Q: The target is an SseB protein N-terminal domain-containing protein from Kitasatospora.

Target sequence: MPGAELAERLVALHEGQIDSARVVLEFRRSAVLVPTRGGEPLAADLGGVQWLYAFTGEDALMRYAQAGELGPEVPYLTVYGWRLMDVAVPAMGVPAGVAVDVAGPAPFLLPPVRGVVPDAVAVDRG

Starting nanobody: QVQLVESGGGLVQAGDSLRLSCAASGRISRTSPMGWFRQAPGKERERVASIWEAMGATDYADSVKGRFTISRDNAKRTLYLQMNTLKPEDTAVYYCAAQRYGRYEYWGQGTQVTVSS

The predicted pose of the binder on its target:
């Protein structure tokens, strides 16, 4: 159901078999799980960027929840990756990206750059 | 409840090295970044280095890049900052911090680093 092919692409990326552009395309077409607190997506701050969490499936989300000691139930939304990149990220109002499968064996950052987020909110726009 | 306690500060000469340690008690998760900040007299607190171990990612302020290294020892629940080639401009109180929900919510009391010419 959500993210199975994306999870395979992430493994392939970490094994050096495909490049990040392939992963970005697969992310956009995939349904992913976005954990929330108080109705808002969870995020982390690194390098001046807010990173929204996204997970390829419930097993990936549970690994993150266990590593973070978030308790037995973590509320989440299921959304397509393109909606995160084209709608949610621009709505943040600050530089933002997505962190995929945090605390898993094949984590990946989708940074706020051209080709990944809309040009209007990319940090490397001209 | 999370408590962070820094140590390893002191008075050194320009060009010397120091290693700061931050001992953490309570539940500090690998899923969120931790960092070192500093505040010199009359200046705002600034980020020095951060680590997001769950992603294998680090970030450094331009002024310390190449001289400072952040690391974490999860078995000892300790965050480190190795500071090499110290300069008088590095003089500050250094703080360890940990994030919760995208914001640095937990802070240590700070340790003074003074670098003389």
């Amino acid at each position: 159901m959500p993210g199975a092919e994306l999870a395979e692409r992430l493994v392939a990326l970490h094994e050096g078999q495909i490049d990040s552009a392939r992963v970005v395309l697969e992310f956009r077409r995939s349904a992913v799980l976005v954990p929330t607190r108080g109705g808002e997506p969870l995020a982390a701050d690194l390098g001046g960027v807010q990173w929204l969490y996204a997970f390829t499936g419930e097993d990936a989300l549970m690994r993150y929840a266990q590593a973070g000691e978030l308790g037995p139930e973590v509320p989440y939304l299921t959304v397509y990756g393109w909606r995160l990149m084209d709608v949610a990220v621009p709505a943040m109002g600050v530089p933002a990206g997505v962190a995929v499968d945090v605390a898993g064996p094949a984590p990946f950052l989708l940074p706020p750059v051209r080709g990944v987020v809309p040009d209007a909110v990319a940090v490397d726009r001209g | 409840q999370v408590q962070l306690v820094e140590s390893g500060g002191g008075l050194v000469q320009a060009g010397d090295s120091l290693r700061l340690s931050c001992a953490a008690s309570g539940r500090i998760s690998r899923t969120s970044p931790m960092g070192w900040f500093r505040q010199a007299p009359g200046k705002e607190r600034e980020r020095v280095a951060s680590i997001w171990e769950a992603m294998g990612a680090t970030d450094y302020a331009d002024s310390v890049k190449g001289r400072f290294t952040i690391s974490r020892d999860n078995a000892k629940r300790t965050l480190y900052l190795q500071m090499n080639t110290l300069k008088p401009e590095d003089t500050a109180v250094y703080y360890c911090a940990a994030q919760r929900y995208g914001r640095y919510e937990y802070w240590g009391q700070g340790t003074q680093v003074t670098v003389s010419s």

A: All structures and outcomes here are computed, with each comparison resting on a predicted interface score that no experiment has confirmed.

Q: Numbering sequentially along each chain, the first variant makes binder replacements A54I and G102H. A54 rests against target A103, and G102 shares a backbone hydrogen bond with target A43. What happens?

A: The variant is inferior by the score, so the starting design remains the incumbent. I54 still meets target A103, while H102 contacts target A43 and bonds through its backbone to Q50. Binder M55 loses target A99 and F108, which may explain the drop.

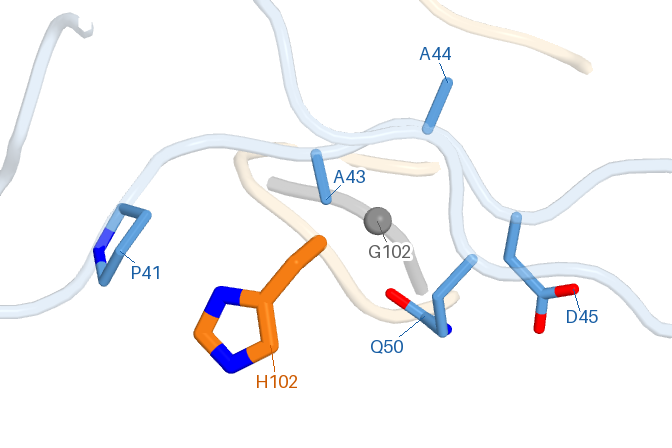
G102H beside target A43, D45 and Q50, with the old side chain gray, the new orange and target residues blue. These views use one predicted model apiece and draw its polar contacts as dashes; the text follows the consensus of the predictions, so the two can differ.

Q: What about G102K with Y104W? G102 has that bond to target A43, and Y104 has no steady partner.

A: Superior by the score, this pair becomes the incumbent. W104 packs against and hydrogen-bonds to target D45, while K102 makes the contacts H102 made. The larger ring reaching D45 plausibly helps, though neither replacement is tested alone.

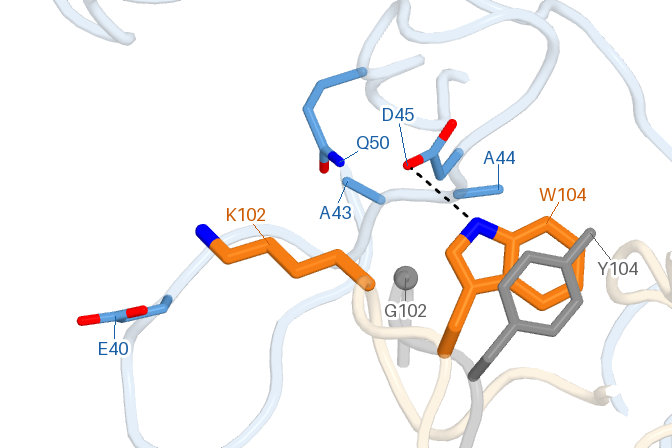
G102K and Y104W near target A43, D45 and Q50.

Q: Binder M55 lies against target A99, V102, P107, F108 and L109, and binder Y101 against target R37. How do M55G and Y101W fare?

A: They are far inferior by the score and are dropped. W101 contacts target R37 and L42, but G55 only grazes the hydrophobic patch that methionine covered. Removing that side chain is the likely cost.

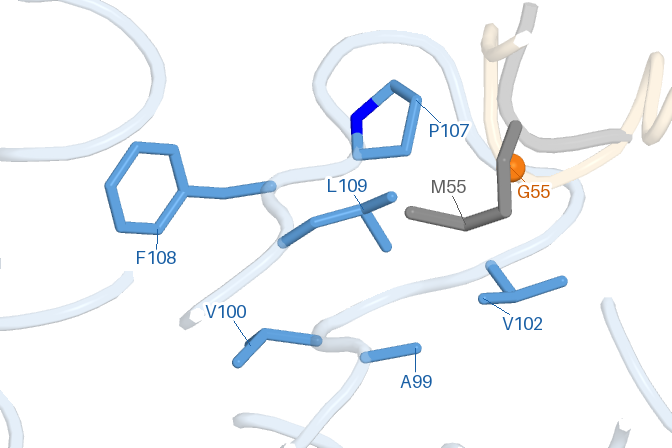
M55G with target A99, V102, P107, F108 and L109.

Q: And W52F with K102R? W52 sits among target A44, L46, W51, Y53, A99 and V102, while K102 engages target A43 and Q50.

A: By the score, this is far inferior to the incumbent. The variant cannot be placed reliably, so no contacts explain it. Phenylalanine may be too small to span tryptophan's site, but arginine could also contribute.

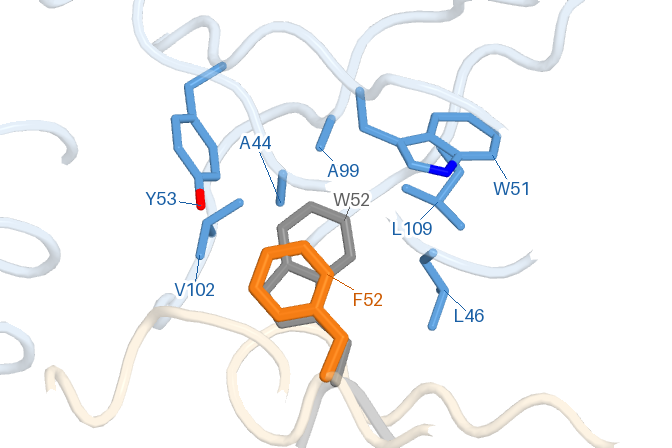
W52F among target A44, L46, W51 and Y53.

Q: Binder R30 only brushes target A67, and Y101 leans on target R37. What do R30K and Y101I do?

A: The score is about level, and the incumbent stays. K30 has no lasting contact, and I101 keeps target R37, suggesting that this packing needs no aromatic ring.

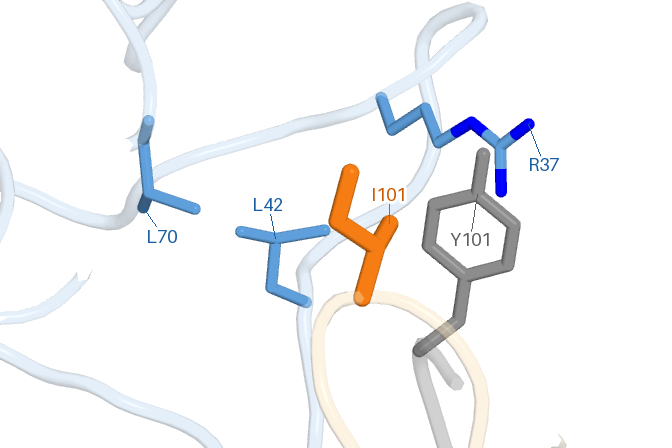
Y101I beside target R37, L42 and L70.

Q: What of W52Y with M55F? Both original residues cover the hydrophobic surface around target A99 and V102.

A: That variant is far inferior by the score and is set aside. Its placement is too uncertain to describe contacts. Both new side chains are aromatic, so shape may matter here beyond general hydrophobic character.

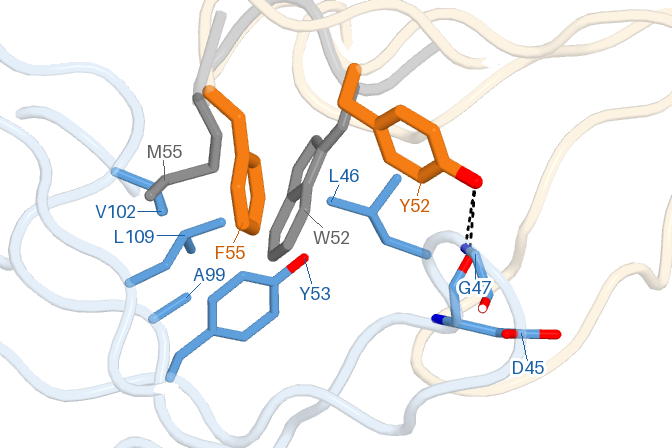
W52Y and M55F near target L46, Y53, V102 and L109.

Q: Suppose the replacements are Y101L and K102G. Y101 contacts target R37, while K102 packs against target A43 and bonds to Q50.

A: The result is superior by the score, and both carry forward. L101 retains target R37. G102 recovers the backbone bond with target A43 while keeping the one to Q50. Glycine's flexibility may let the loop lie better along this target strand, though leucine's share is unresolved.

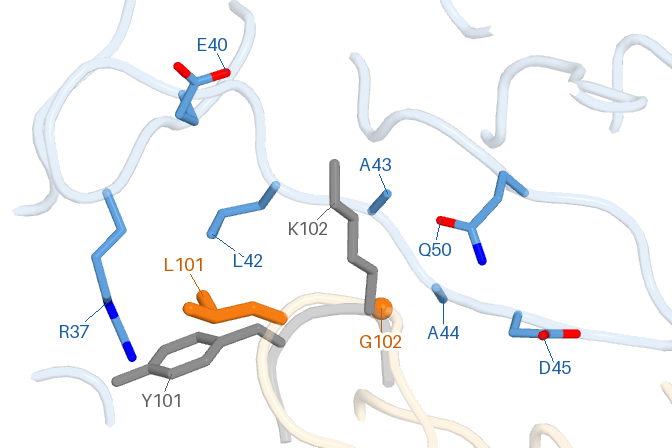
Y101L and K102G with target R37, A43 and Q50.

Q: Binder S29 skims target A67 and G68, and W52 occupies its site around target W51 and Y53. How does S29D with W52Y compare?

A: It is far inferior by the score, leaving the incumbent in place. The binder shifts, and D29 forms a salt bridge with target R37. Y52 contacts target D45 and L46, bonding to the D45 backbone, but gives up most of tryptophan's partners. Every variant replacing W52 has fallen sharply, which points to a need for its broad ring.

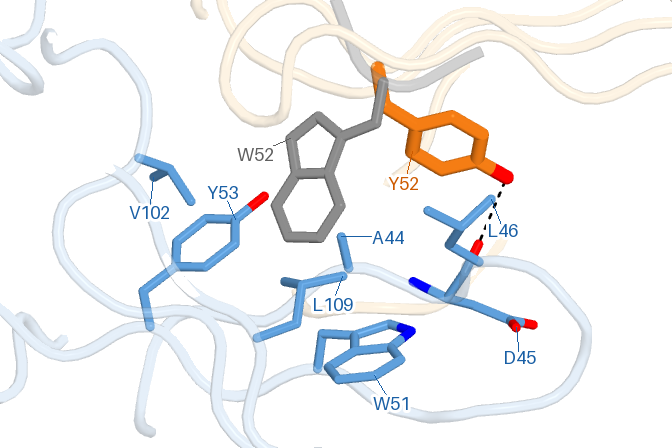
W52Y beside target D45, L46, W51 and Y53.

Q: What about M55V and Q99H? M55 covers the patch around target F108, and binder Q99 touches target D45 and hydrogen-bonds to its backbone.

A: This pair is inferior by the score and is not kept. V55 reaches only target V102 and L109, while H99 contacts target A44 and D45 without the hydrogen bond. Either valine's shorter reach or the missing bond could be responsible.

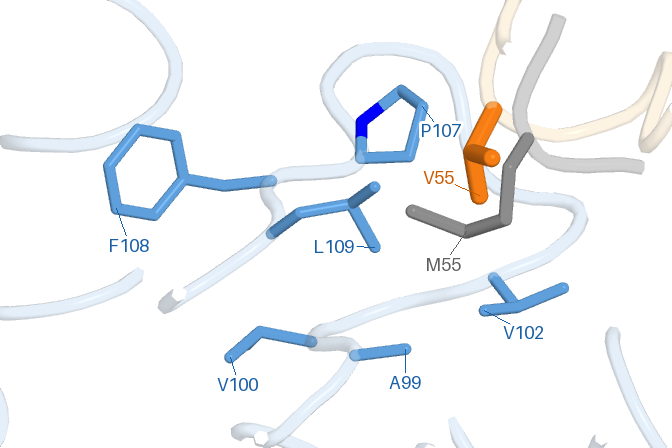
M55V with target A99, V102, F108 and L109.

Q: And S29L with Q99E, where S29 lightly touches target A67 and G68 and Q99 bonds to target D45?

A: By the score it is superior, making it the new incumbent. L29 rests against target G68 and E69. E99 keeps the bond to the target D45 backbone and adds packing with A44, while binder R100 gains a bond to the target G68 backbone. Adding contact while preserving the D45 bond may be the advantage.

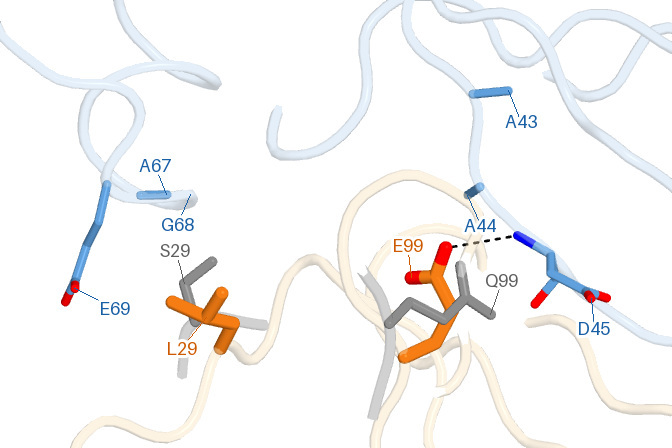
S29L and Q99E near target A44, D45, G68 and E69.

Q: Binder T31 contacts target Y64 and A67, and binder P33 contacts target A44 and L46. What follows from T31N and P33Y?

A: The variant is far inferior by the score and is discarded. No dependable pose emerges, so crowding by tyrosine in compact proline's place is only a guess.

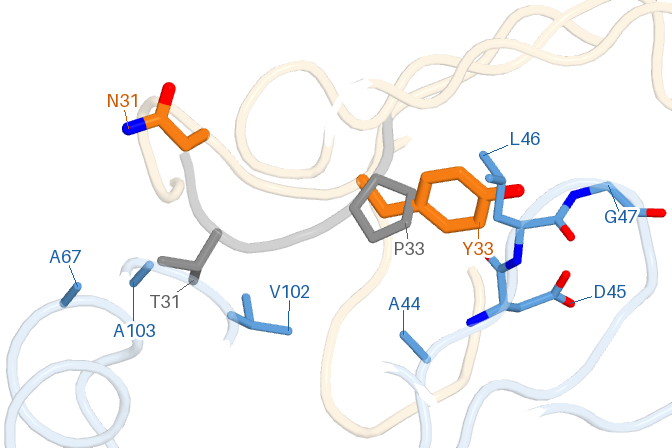
T31N and P33Y laid onto the incumbent's pose, near target A44, L46 and A67.

Q: How about T31I with L101N? T31 meets target Y64 and A67, while L101 now only grazes target R37, L42, A43 and Y64.

A: They roughly tie with the incumbent, which stays. I31 adds target G68, and N101 remains loosely engaged. Binder A54 regains target A103, but R100 loses its bond to target G68, so gains and losses may cancel.

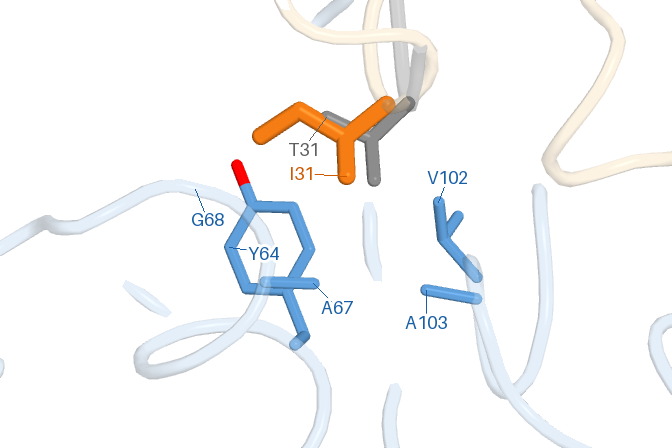
T31I beside target Y64, A67 and G68.

Q: Starting from those same contacts, what do T31N and L101Y give?

A: The score is essentially unchanged, and neither is adopted. N31 contacts target Y64 and A103. Y101 packs against target R37, L42 and L70 and bonds to the E69 backbone, without net benefit. Since N31 is tolerated here, P33Y is the likelier cause of the earlier fall.

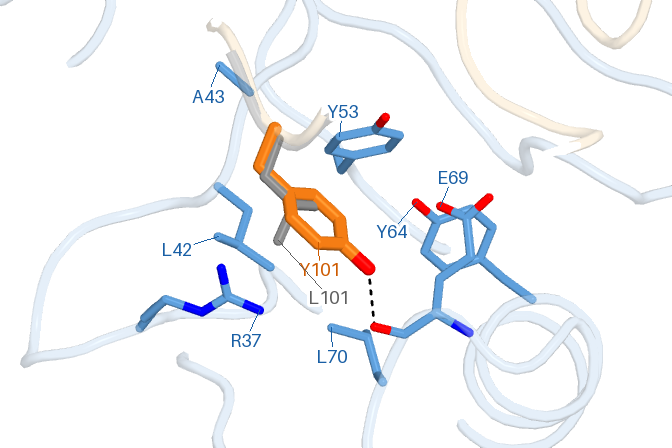
L101Y with target R37, L42, E69 and L70.

Q: Binder R27 makes a salt bridge with target E69, and A57 scarcely reaches target L46 and L109. How do R27G and A57Y fare?

A: Far inferior by the score, they leave the incumbent standing. Y57 packs against target L46 and L109, but G27 cannot form the salt bridge, and binder G102 loses its bond to target Q50. The lost charge pair is a plausible cause, though tyrosine's bulk may also matter.

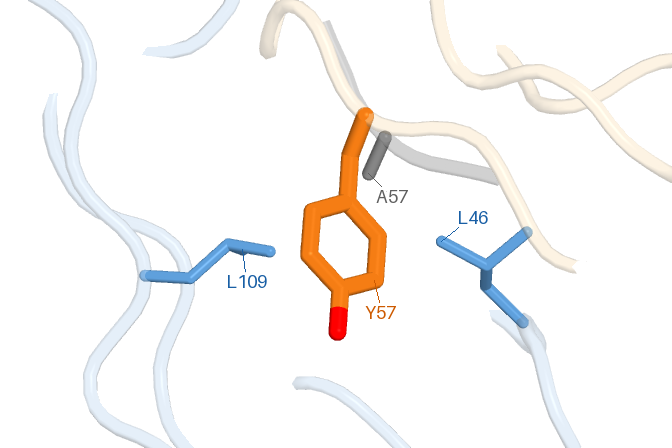
A57Y beside target L46 and L109.

Q: What about L29S with G56N? L29 lies against target G68 and E69, and G56 has no consistent contact.

A: The variant is about equal by the score, so the incumbent holds. S29 loses that packing, and N56 just brushes target P107. This hints that Q99E mattered more than S29L earlier, unless N56 compensates.

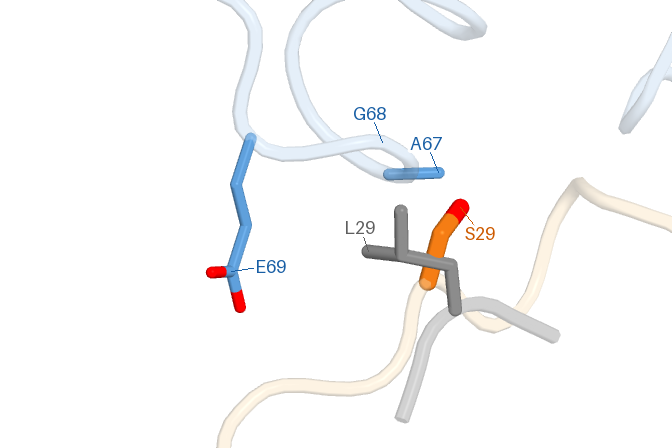
L29S near target A67, G68 and E69.

Q: Which design is best overall?

A: The incumbent carrying S29L, Q99E, Y101L and Y104W is far superior to the start by the score, and its interface is confidently predicted.

Final sequence: QVQLVESGGGLVQAGDSLRLSCAASGRILRTSPMGWFRQAPGKERERVASIWEAMGATDYADSVKGRFTISRDNAKRTLYLQMNTLKPEDTAVYYCAAERLGRWEYWGQGTQVTVSS

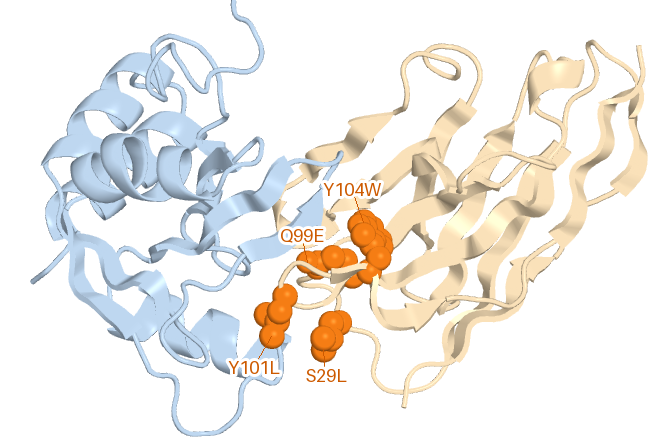
The final complex, with the target pale blue, the binder pale orange and side chains differing from the start as orange spheres.

Q: What does this target want from a binder?

A: The predictions favor a broad tryptophan at binder position 52 and a long, flexible methionine at 55, covering the hydrophobic surface around target V102. Along target A43 to D45, they favor binder E99 and W104 for packing and hydrogen bonds, with glycine at 102 for backbone pairing. They also favor keeping binder R27 opposite target E69 and a compact proline at 33. Binder positions 29, 30, 31 and 101 look more permissive.

Because the replacements come in pairs, these assignments are inferences. The predictions argue against smaller rings at 52, shorter side chains at 55, bulk at 33 and losing the positive charge at 27.